# Mutating a nanobody against LsrG

Target, the autoinducer 2-degrading protein LsrG from Planctomycetota: MPQPEFAIAVTFEIKPEFVEQFHARILQQATDSLTKEPGCCQFDVLLDEAVPTTFFLYETYVDAAAFDAHKQTEHFADYDRAVADWVIGKSVRRLKMVSRS

Starting binder, a 126-residue nanobody: QVQLVESGGGLVQAGGSLRLSCAVSGRTDSIDAMGWFRQAPGKEREFVAGIDGIDDSTYVADSAKGRFTISRDNAKNSVYLQMDSLKPEDTALYYCAAAKTSRIFRPRFAEFMDYWGQGTQVTVSS

A model of the two together, with the target as the first chain:
Amino acid sequence: MPQPEFAIAVTFEIKPEFVEQFHARILQQATDSLTKEPGCCQFDVLLDEAVPTTFFLYETYVDAAAFDAHKQTEHFADYDRAVADWVIGKSVRRLKMVSRS
Amino acid sequence: QVQLVESGGGLVQAGGSLRLSCAVSGRTDSIDAMGWFRQAPGKEREFVAGIDGIDDSTYVADSAKGRFTISRDNAKNSVYLQMDSLKPEDTALYYCAAAKTSRIFRPRFAEFMDYWGQGTQVTVSS
């Protein structure tokens, strides 16, 4: 696996009535990125134990160009469209990989 | 340190289209979210559309869904609002806004905006 130089952290707040649908859809997106994008190194999906409507994603890519490619995939466009109405809020942080254990 | 300049407003008949542009200058590498808001006379400013600057995901207010599209041109540091099927109730002063952080929370998105343009008037006649 190439060493990742680019990471993002995403927090989603999901409408309560769509949490199960979002859970399923984001797991499919994780699989699609990991299997269809040679530049996607890691795509973790986490749930907040205290707030069941909150999801956290940790994604790593070879570099910024690989993340640009991710944003242009058909599978990302399909996912983004599918979940948009389920999302109350989203925050995204662009991160530089300083160290990897 | 960021300046936003809107253009493309004007007078249009109902059913018509307009394309608003927002040119961003200054420290554009510090902008992680942008959006369009509008305010009609006597009403509160409301969210119209937003775009995440990191992953380019977009969100449109229910009142504009299916009619308005937000898009971004990274090479030109510009954000656009394509407005189709315009109605008289779309008449408002339209503002471009930008934020240092990527936080799009639909009813409260205005609270996270760090920079605002001066606005461009859109008037839709019946």
């Amino acid at each position: 696996m190439p060493q990742p130089e680019f990471a993002i952290a995403v927090t989603f707040e999901i409408k309560p009535e769509f949490v199960e649908q979002f859970h399923a859809r984001i797991l499919q997106q994780a699989t699609d990125s990991l299997t269809k994008e040679p530049g996607c190194c890691q795509f973790d999906v986490l749930l907040d134990e205290a707030v069941p409507t909150t999801f956290f994603l940790y994604e790593t890519y070879v570099d910024a160009a690989a993340f640009d490619a991710h944003k242009q995939t058909e599978h990302f466009a399909d996912y983004d469209r599918a979940v948009a109405d389920w999302v109350i809020g989203k925050s995204v942080r662009r991160l530089k990989m300083v160290s990897r254990s | 340190q960021v300046q936003l300049v809107e253009s493309g407003g004007g007078l249009v008949q109902a059913g018509g289209s307009l394309r608003l542009s927002c040119a961003v200058s200054g420290r554009t590498d510090s902008i992680d979210a942008m959006g369009w808001f509008r305010q009609a006379p006597g009403k509160e400013r409301e969210f119209v559309a937003g775009i995440d600057g990191i992953d380019d995901s977009t969100y449109v207010a229910d009142s504009a869904k299916g009619r308005f599209t937000i898009s971004r041109d990274n090479a030109k540091n510009s954000v656009y609002l394509q407005m189709d099927s315009l109605k008289p109730e779309d008449t408002a002063l339209y503002y471009c806004a930008a934020a240092k952080t990527s936080r799009i929370f639909r009813p409260r998105f205005a609270e996270f905006m760090d920079y605002w343009g001066q606005g461009t008037q859109v008037t839709v006649s019946s």

Numbering is sequential along each chain, with no antibody scheme. The binder's CDR2 and CDR3 meet a target strand spanning I88 to R94 and helical residues including F67, K71, F76 and D85. All structures and binding effects here are model predictions, and experiments might show otherwise.

Each candidate mutates the parent sequence, the best binder so far, which is replaced only when outperformed.

## Y59→E and R106→V

In CDR2, Y59 packs against target V87 and K90. In CDR3, R106 hydrogen-bonds to the backbone of target A84 and I88. The pair is predicted to be strongly affinity-reducing. No reliable pose emerges, perhaps because both the aromatic ring and arginine's reach are lost.

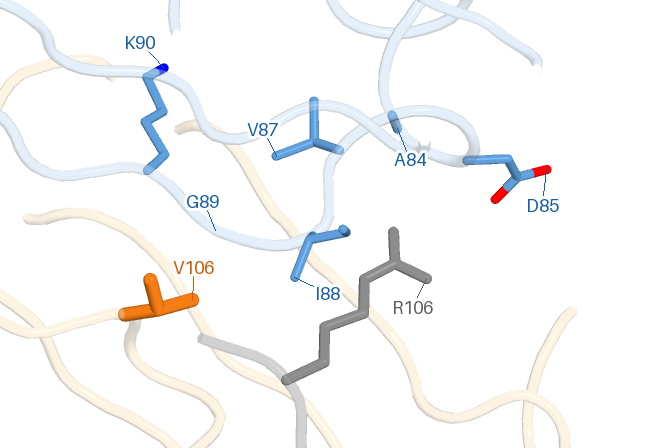
R106→V overlaid on the parent pose near target A84 and I88, with the old side chain gray, the new orange and target residues blue. Dashes in these pictures mark polar contacts in a single prediction; the discussion ignores those that don't recur across predictions.

## D52→V and I104→Y

D52 (CDR2) rests on target V92, while I104 (CDR3) pairs its backbone with target K90. It would seem that these mutations leave predicted affinity much lower. The binder's placement becomes uncertain, and either mutation could be responsible.

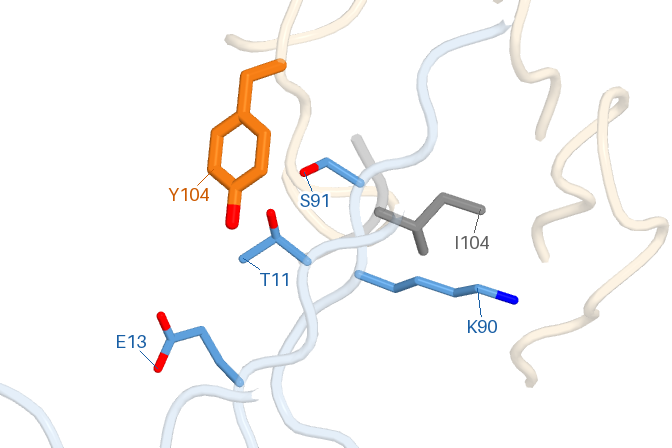
I104→Y overlaid on the parent pose near target E13, K90 and S91.

## S57→R

S57 (CDR2) hydrogen-bonds to target K90. With arginine here, modelled affinity drops sharply. The complex has no dependable pose, plausibly because a long, positive side chain crowds and repels that lysine.

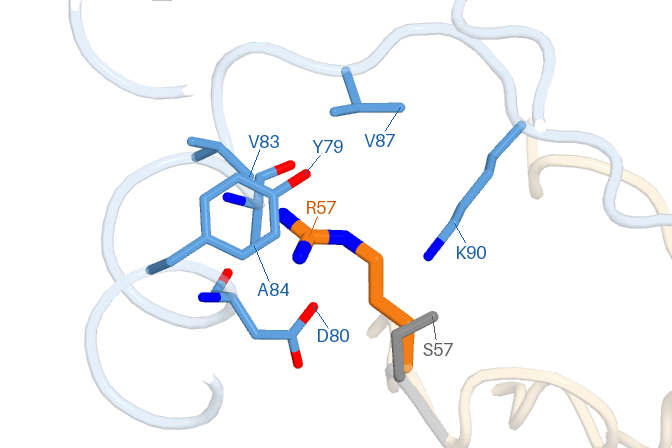
S57→R overlaid on the parent pose near target D80 and K90.

## S102→L

S102 (CDR3) lies against target V92 and shares a backbone hydrogen bond with it. Once leucine is introduced, the predicted interaction weakens. The pose is unresolved, and bulk this close to the strand may be the problem.

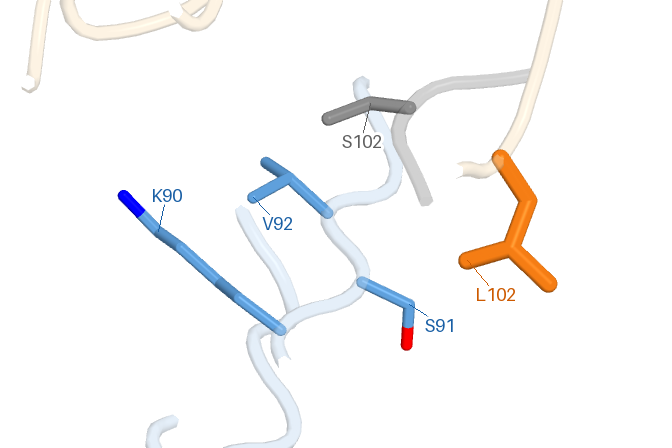
S102→L beside target K90, S91 and V92.

## D32→S and D56→E

D32 (CDR1) forms a salt bridge with target R94, and D56 (CDR2) with target K71. The combination is computed to be affinity-reducing. No clear pose remains to explain why, and glutamate preserves the charge at 56.

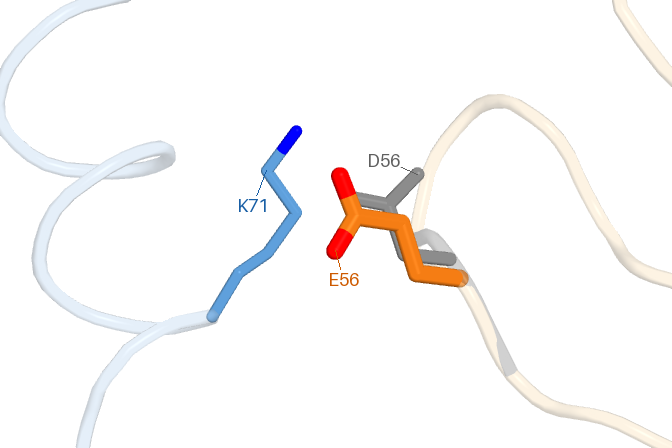
D56→E beside target K71.

## D32→T and D55→R

D32 pairs with target R94, while D55 (CDR2) touches target F76 and salt-bridges to target K90. These mutations appear to leave modelled affinity far lower. The docking is uncertain, and reversing the charge beside target K90 is a plausible cause.

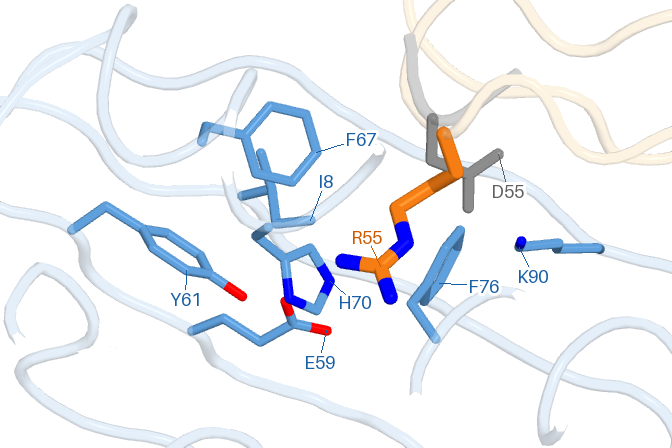
D55→R overlaid on the parent pose near target F67, F76 and K90.

## Y59→N and I104→V

Y59 covers target V87 and K90, and I104 bonds to the latter's backbone. With both shortened, affinity is expected to decrease greatly. No trustworthy pose results. Valine can still form backbone bonds, so suspicion leans toward the missing ring.

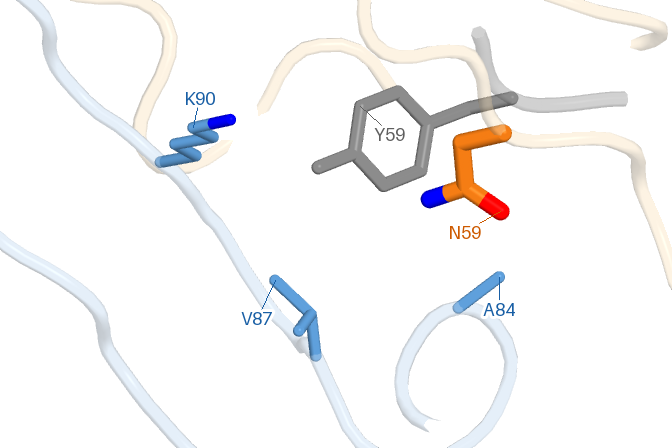
Y59→N beside target A84, V87 and K90.

## S57→R and Y59→T

Both original residues contact target K90, and Y59 also meets target V87. Once these mutations are introduced, the computed interaction weakens severely. The pose is again undefined. S57→R does this alone, so little is learned about threonine.

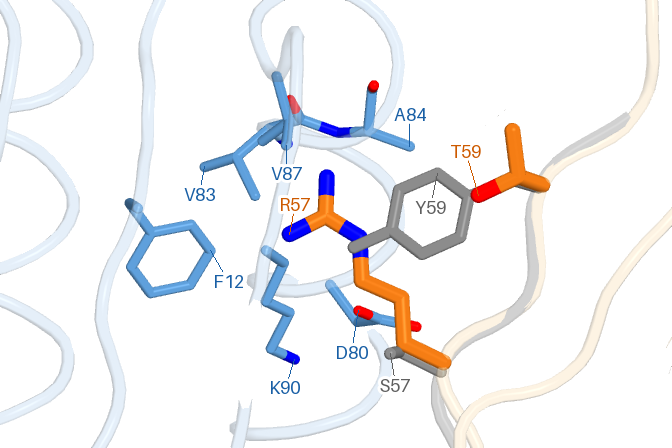
S57→R and Y59→T overlaid on the parent pose near target D80, V87 and K90.

## D52→F and T58→R

In CDR2, D52 touches target V92 and T58 only grazes target D80. This variant is strongly affinity-reducing in the prediction. It finds no settled placement, possibly because the loop cannot accommodate the added bulk or positive charge.

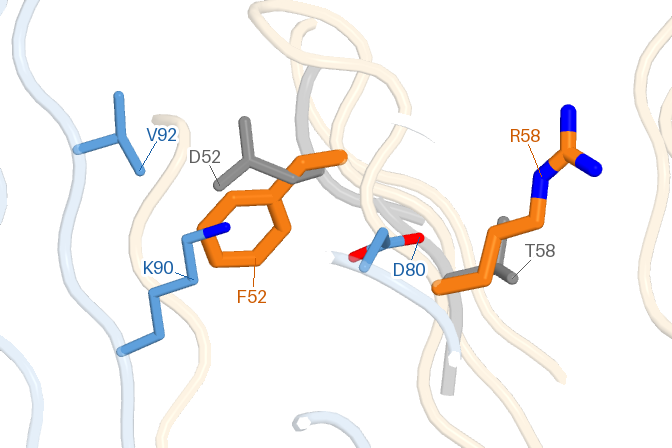
D52→F and T58→R beside target D80, K90 and V92.

## D32→W and R106→Q

D32 bridges to target R94, and R106 binds the backbone of target A84 and I88. Predicted affinity ends up much lower. No convincing pose forms. Both replacements of R106 accompany large losses, which hints that arginine matters, though neither is tested alone.

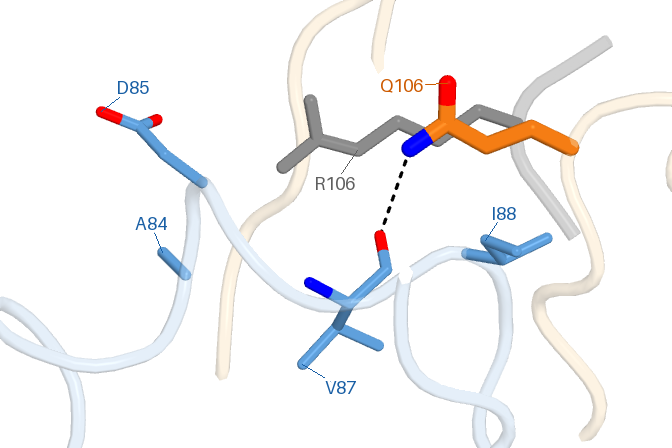
R106→Q beside target A84, D85, V87 and I88.

## D32→T

This mutation alone removes the carboxylate that pairs with target R94. Modelled affinity stays about the same, and the parent sequence is retained. T32 makes no persistent contact, and binder F105 no longer packs against target K90. The salt bridge seems dispensable, which implicates D55→R in the earlier pairing with D32→T.

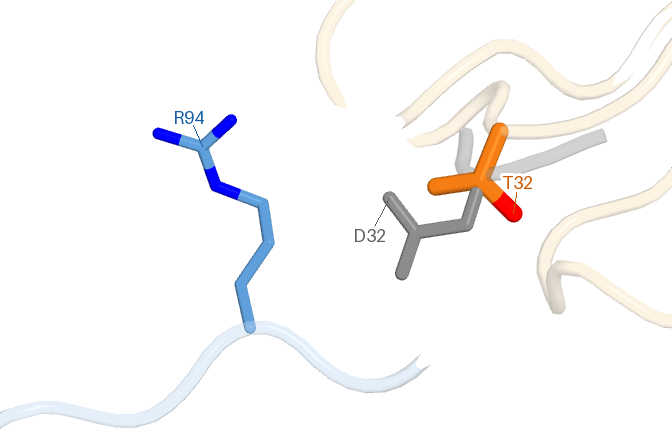
D32→T beside target R94.

## D55→T and Y59→F

D55 contacts target F76 and K90, while Y59 lies on target V87 and K90. Once both mutations are introduced, the predicted interaction strengthens, and this becomes the parent sequence.

T55 hydrogen-bonds to target K90 and packs against target V92, and F59 keeps the ring's contacts. Binder D52 now salt-bridges to target K90, binder S57 gains a hydrogen bond to target D80, and binder S102 loses its packing on target V92. Threonine's hydroxyl and methyl may suit this partly polar, partly greasy spot, although the two mutations' effects are not separated.

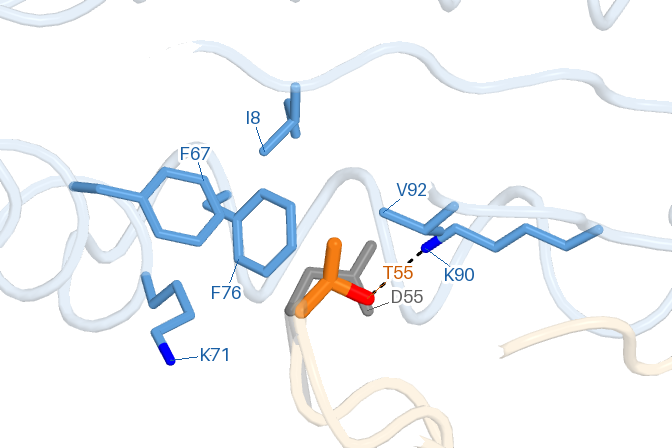
D55→T among target F67, F76, K90 and V92.

## G53→L and D56→N

In CDR2, G53 just brushes target R94, and D56 salt-bridges to target K71. The pair is predicted to be roughly affinity-neutral and is not kept. L53 has no lasting contact, and N56 only skims target K71, suggesting that this salt bridge is also expendable.

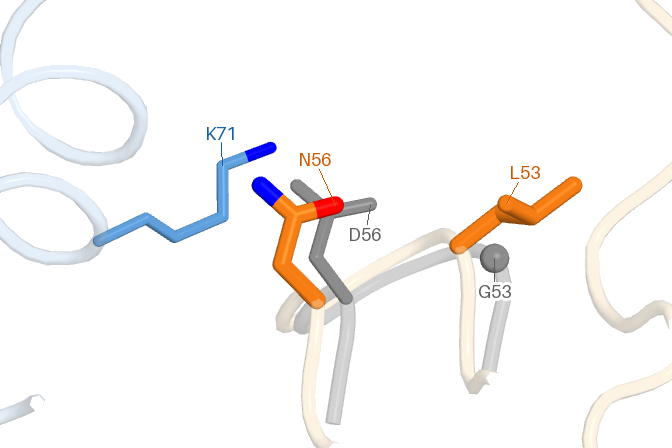
G53→L and D56→N with target K71.

## S57→K and F105→L

S57 now hydrogen-bonds to target D80 and K90, while F105 (CDR3) packs against target E13, G89 and S91. It would seem that the mutations leave computed affinity far lower. There is no reliable pose. Lysine probably shares arginine's difficulty at 57, so leucine's effect remains unclear.

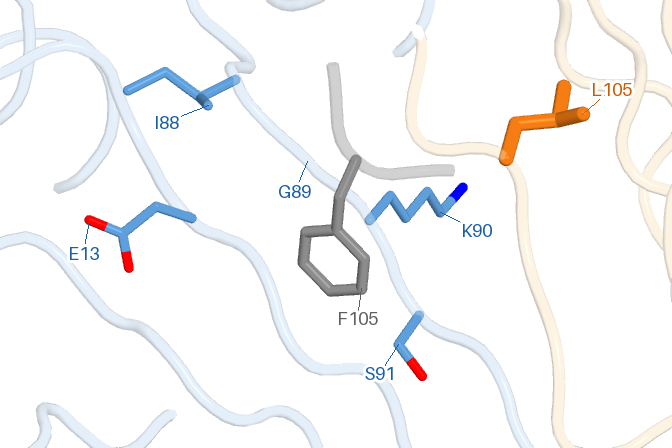
F105→L overlaid on the parent pose near target E13, G89 and S91.

## F105→Y

F105 sits against target E13, G89 and S91. With a hydroxyl added to its ring, affinity is expected to increase, and the mutation joins the parent sequence. Y105 still packs against target E13 and G89, but no longer S91. A more polar ring may suit the neighboring glutamate, though no new hydrogen bond appears to explain the gain.

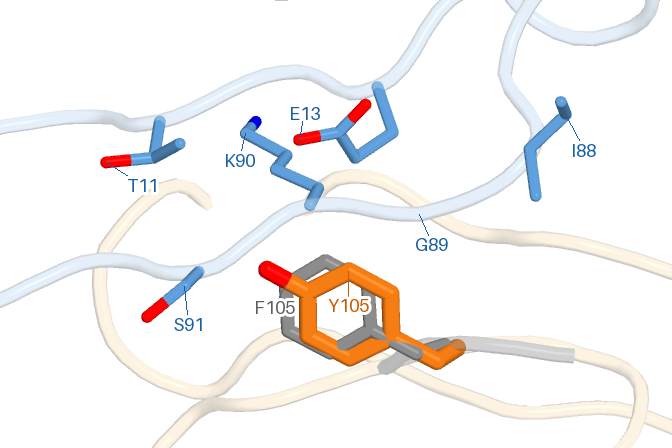
F105→Y beside target E13, G89 and S91.

## F59→Y and S102→G

F59 packs against target V87 and K90, and S102 meets target V92 through packing and a backbone hydrogen bond. Once both are replaced, the modelled interaction strengthens, and both mutations are kept.

The restored Y59 packs against target A84 and V87, while G102 has no stable contact. Binder I104 gains packing on target E13 and G89 but gives up its backbone bond to target K90. The salt bridge from binder D32 disappears, and binder D62 approaches the like-charged target D85. Glycine may let CDR3 settle differently, but neither mutation can be credited alone.

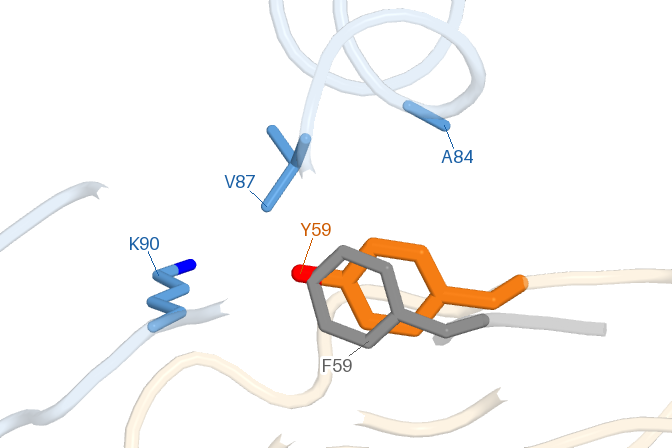
F59→Y beside target A84, V87 and K90.

## The final design and what the target favors

The best design carries D55→T, S102→G and F105→Y, and is predicted to bind far better than the start, with a well-defined interface.

Final sequence: QVQLVESGGGLVQAGGSLRLSCAVSGRTDSIDAMGWFRQAPGKEREFVAGIDGITDSTYVADSAKGRFTISRDNAKNSVYLQMDSLKPEDTALYYCAAAKTGRIYRPRFAEFMDYWGQGTQVTVSS

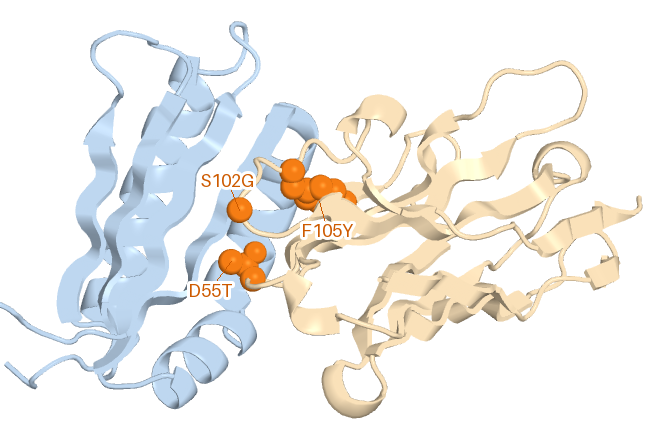
The whole final complex, with the target pale blue, the binder pale orange and side chains that differ from the start as orange spheres.

The predictions favor surrounding target K90 with short acidic or hydroxyl-bearing side chains, here binder D52, T55 and S57. Hydrophobic binder I54, never mutated, covers target F67 and V92 through R94. An aromatic ring at binder 59 is favored against target V87.

In CDR3, the best model has glycine at 102, I104 packed along the target strand, and Y105 bonded to the backbone of target K90. Binder R106 salt-bridges to target E13, while binder R108 and framework K65 pair with target D85.

The predictions disfavor long, positive side chains at binder 55 and 57, and leucine at 102. Replacing D52, I104 or R106, or removing the ring at 59, also looks risky, though that evidence comes only from paired mutations. The salt bridges from binder 32 and 56 appear to matter less.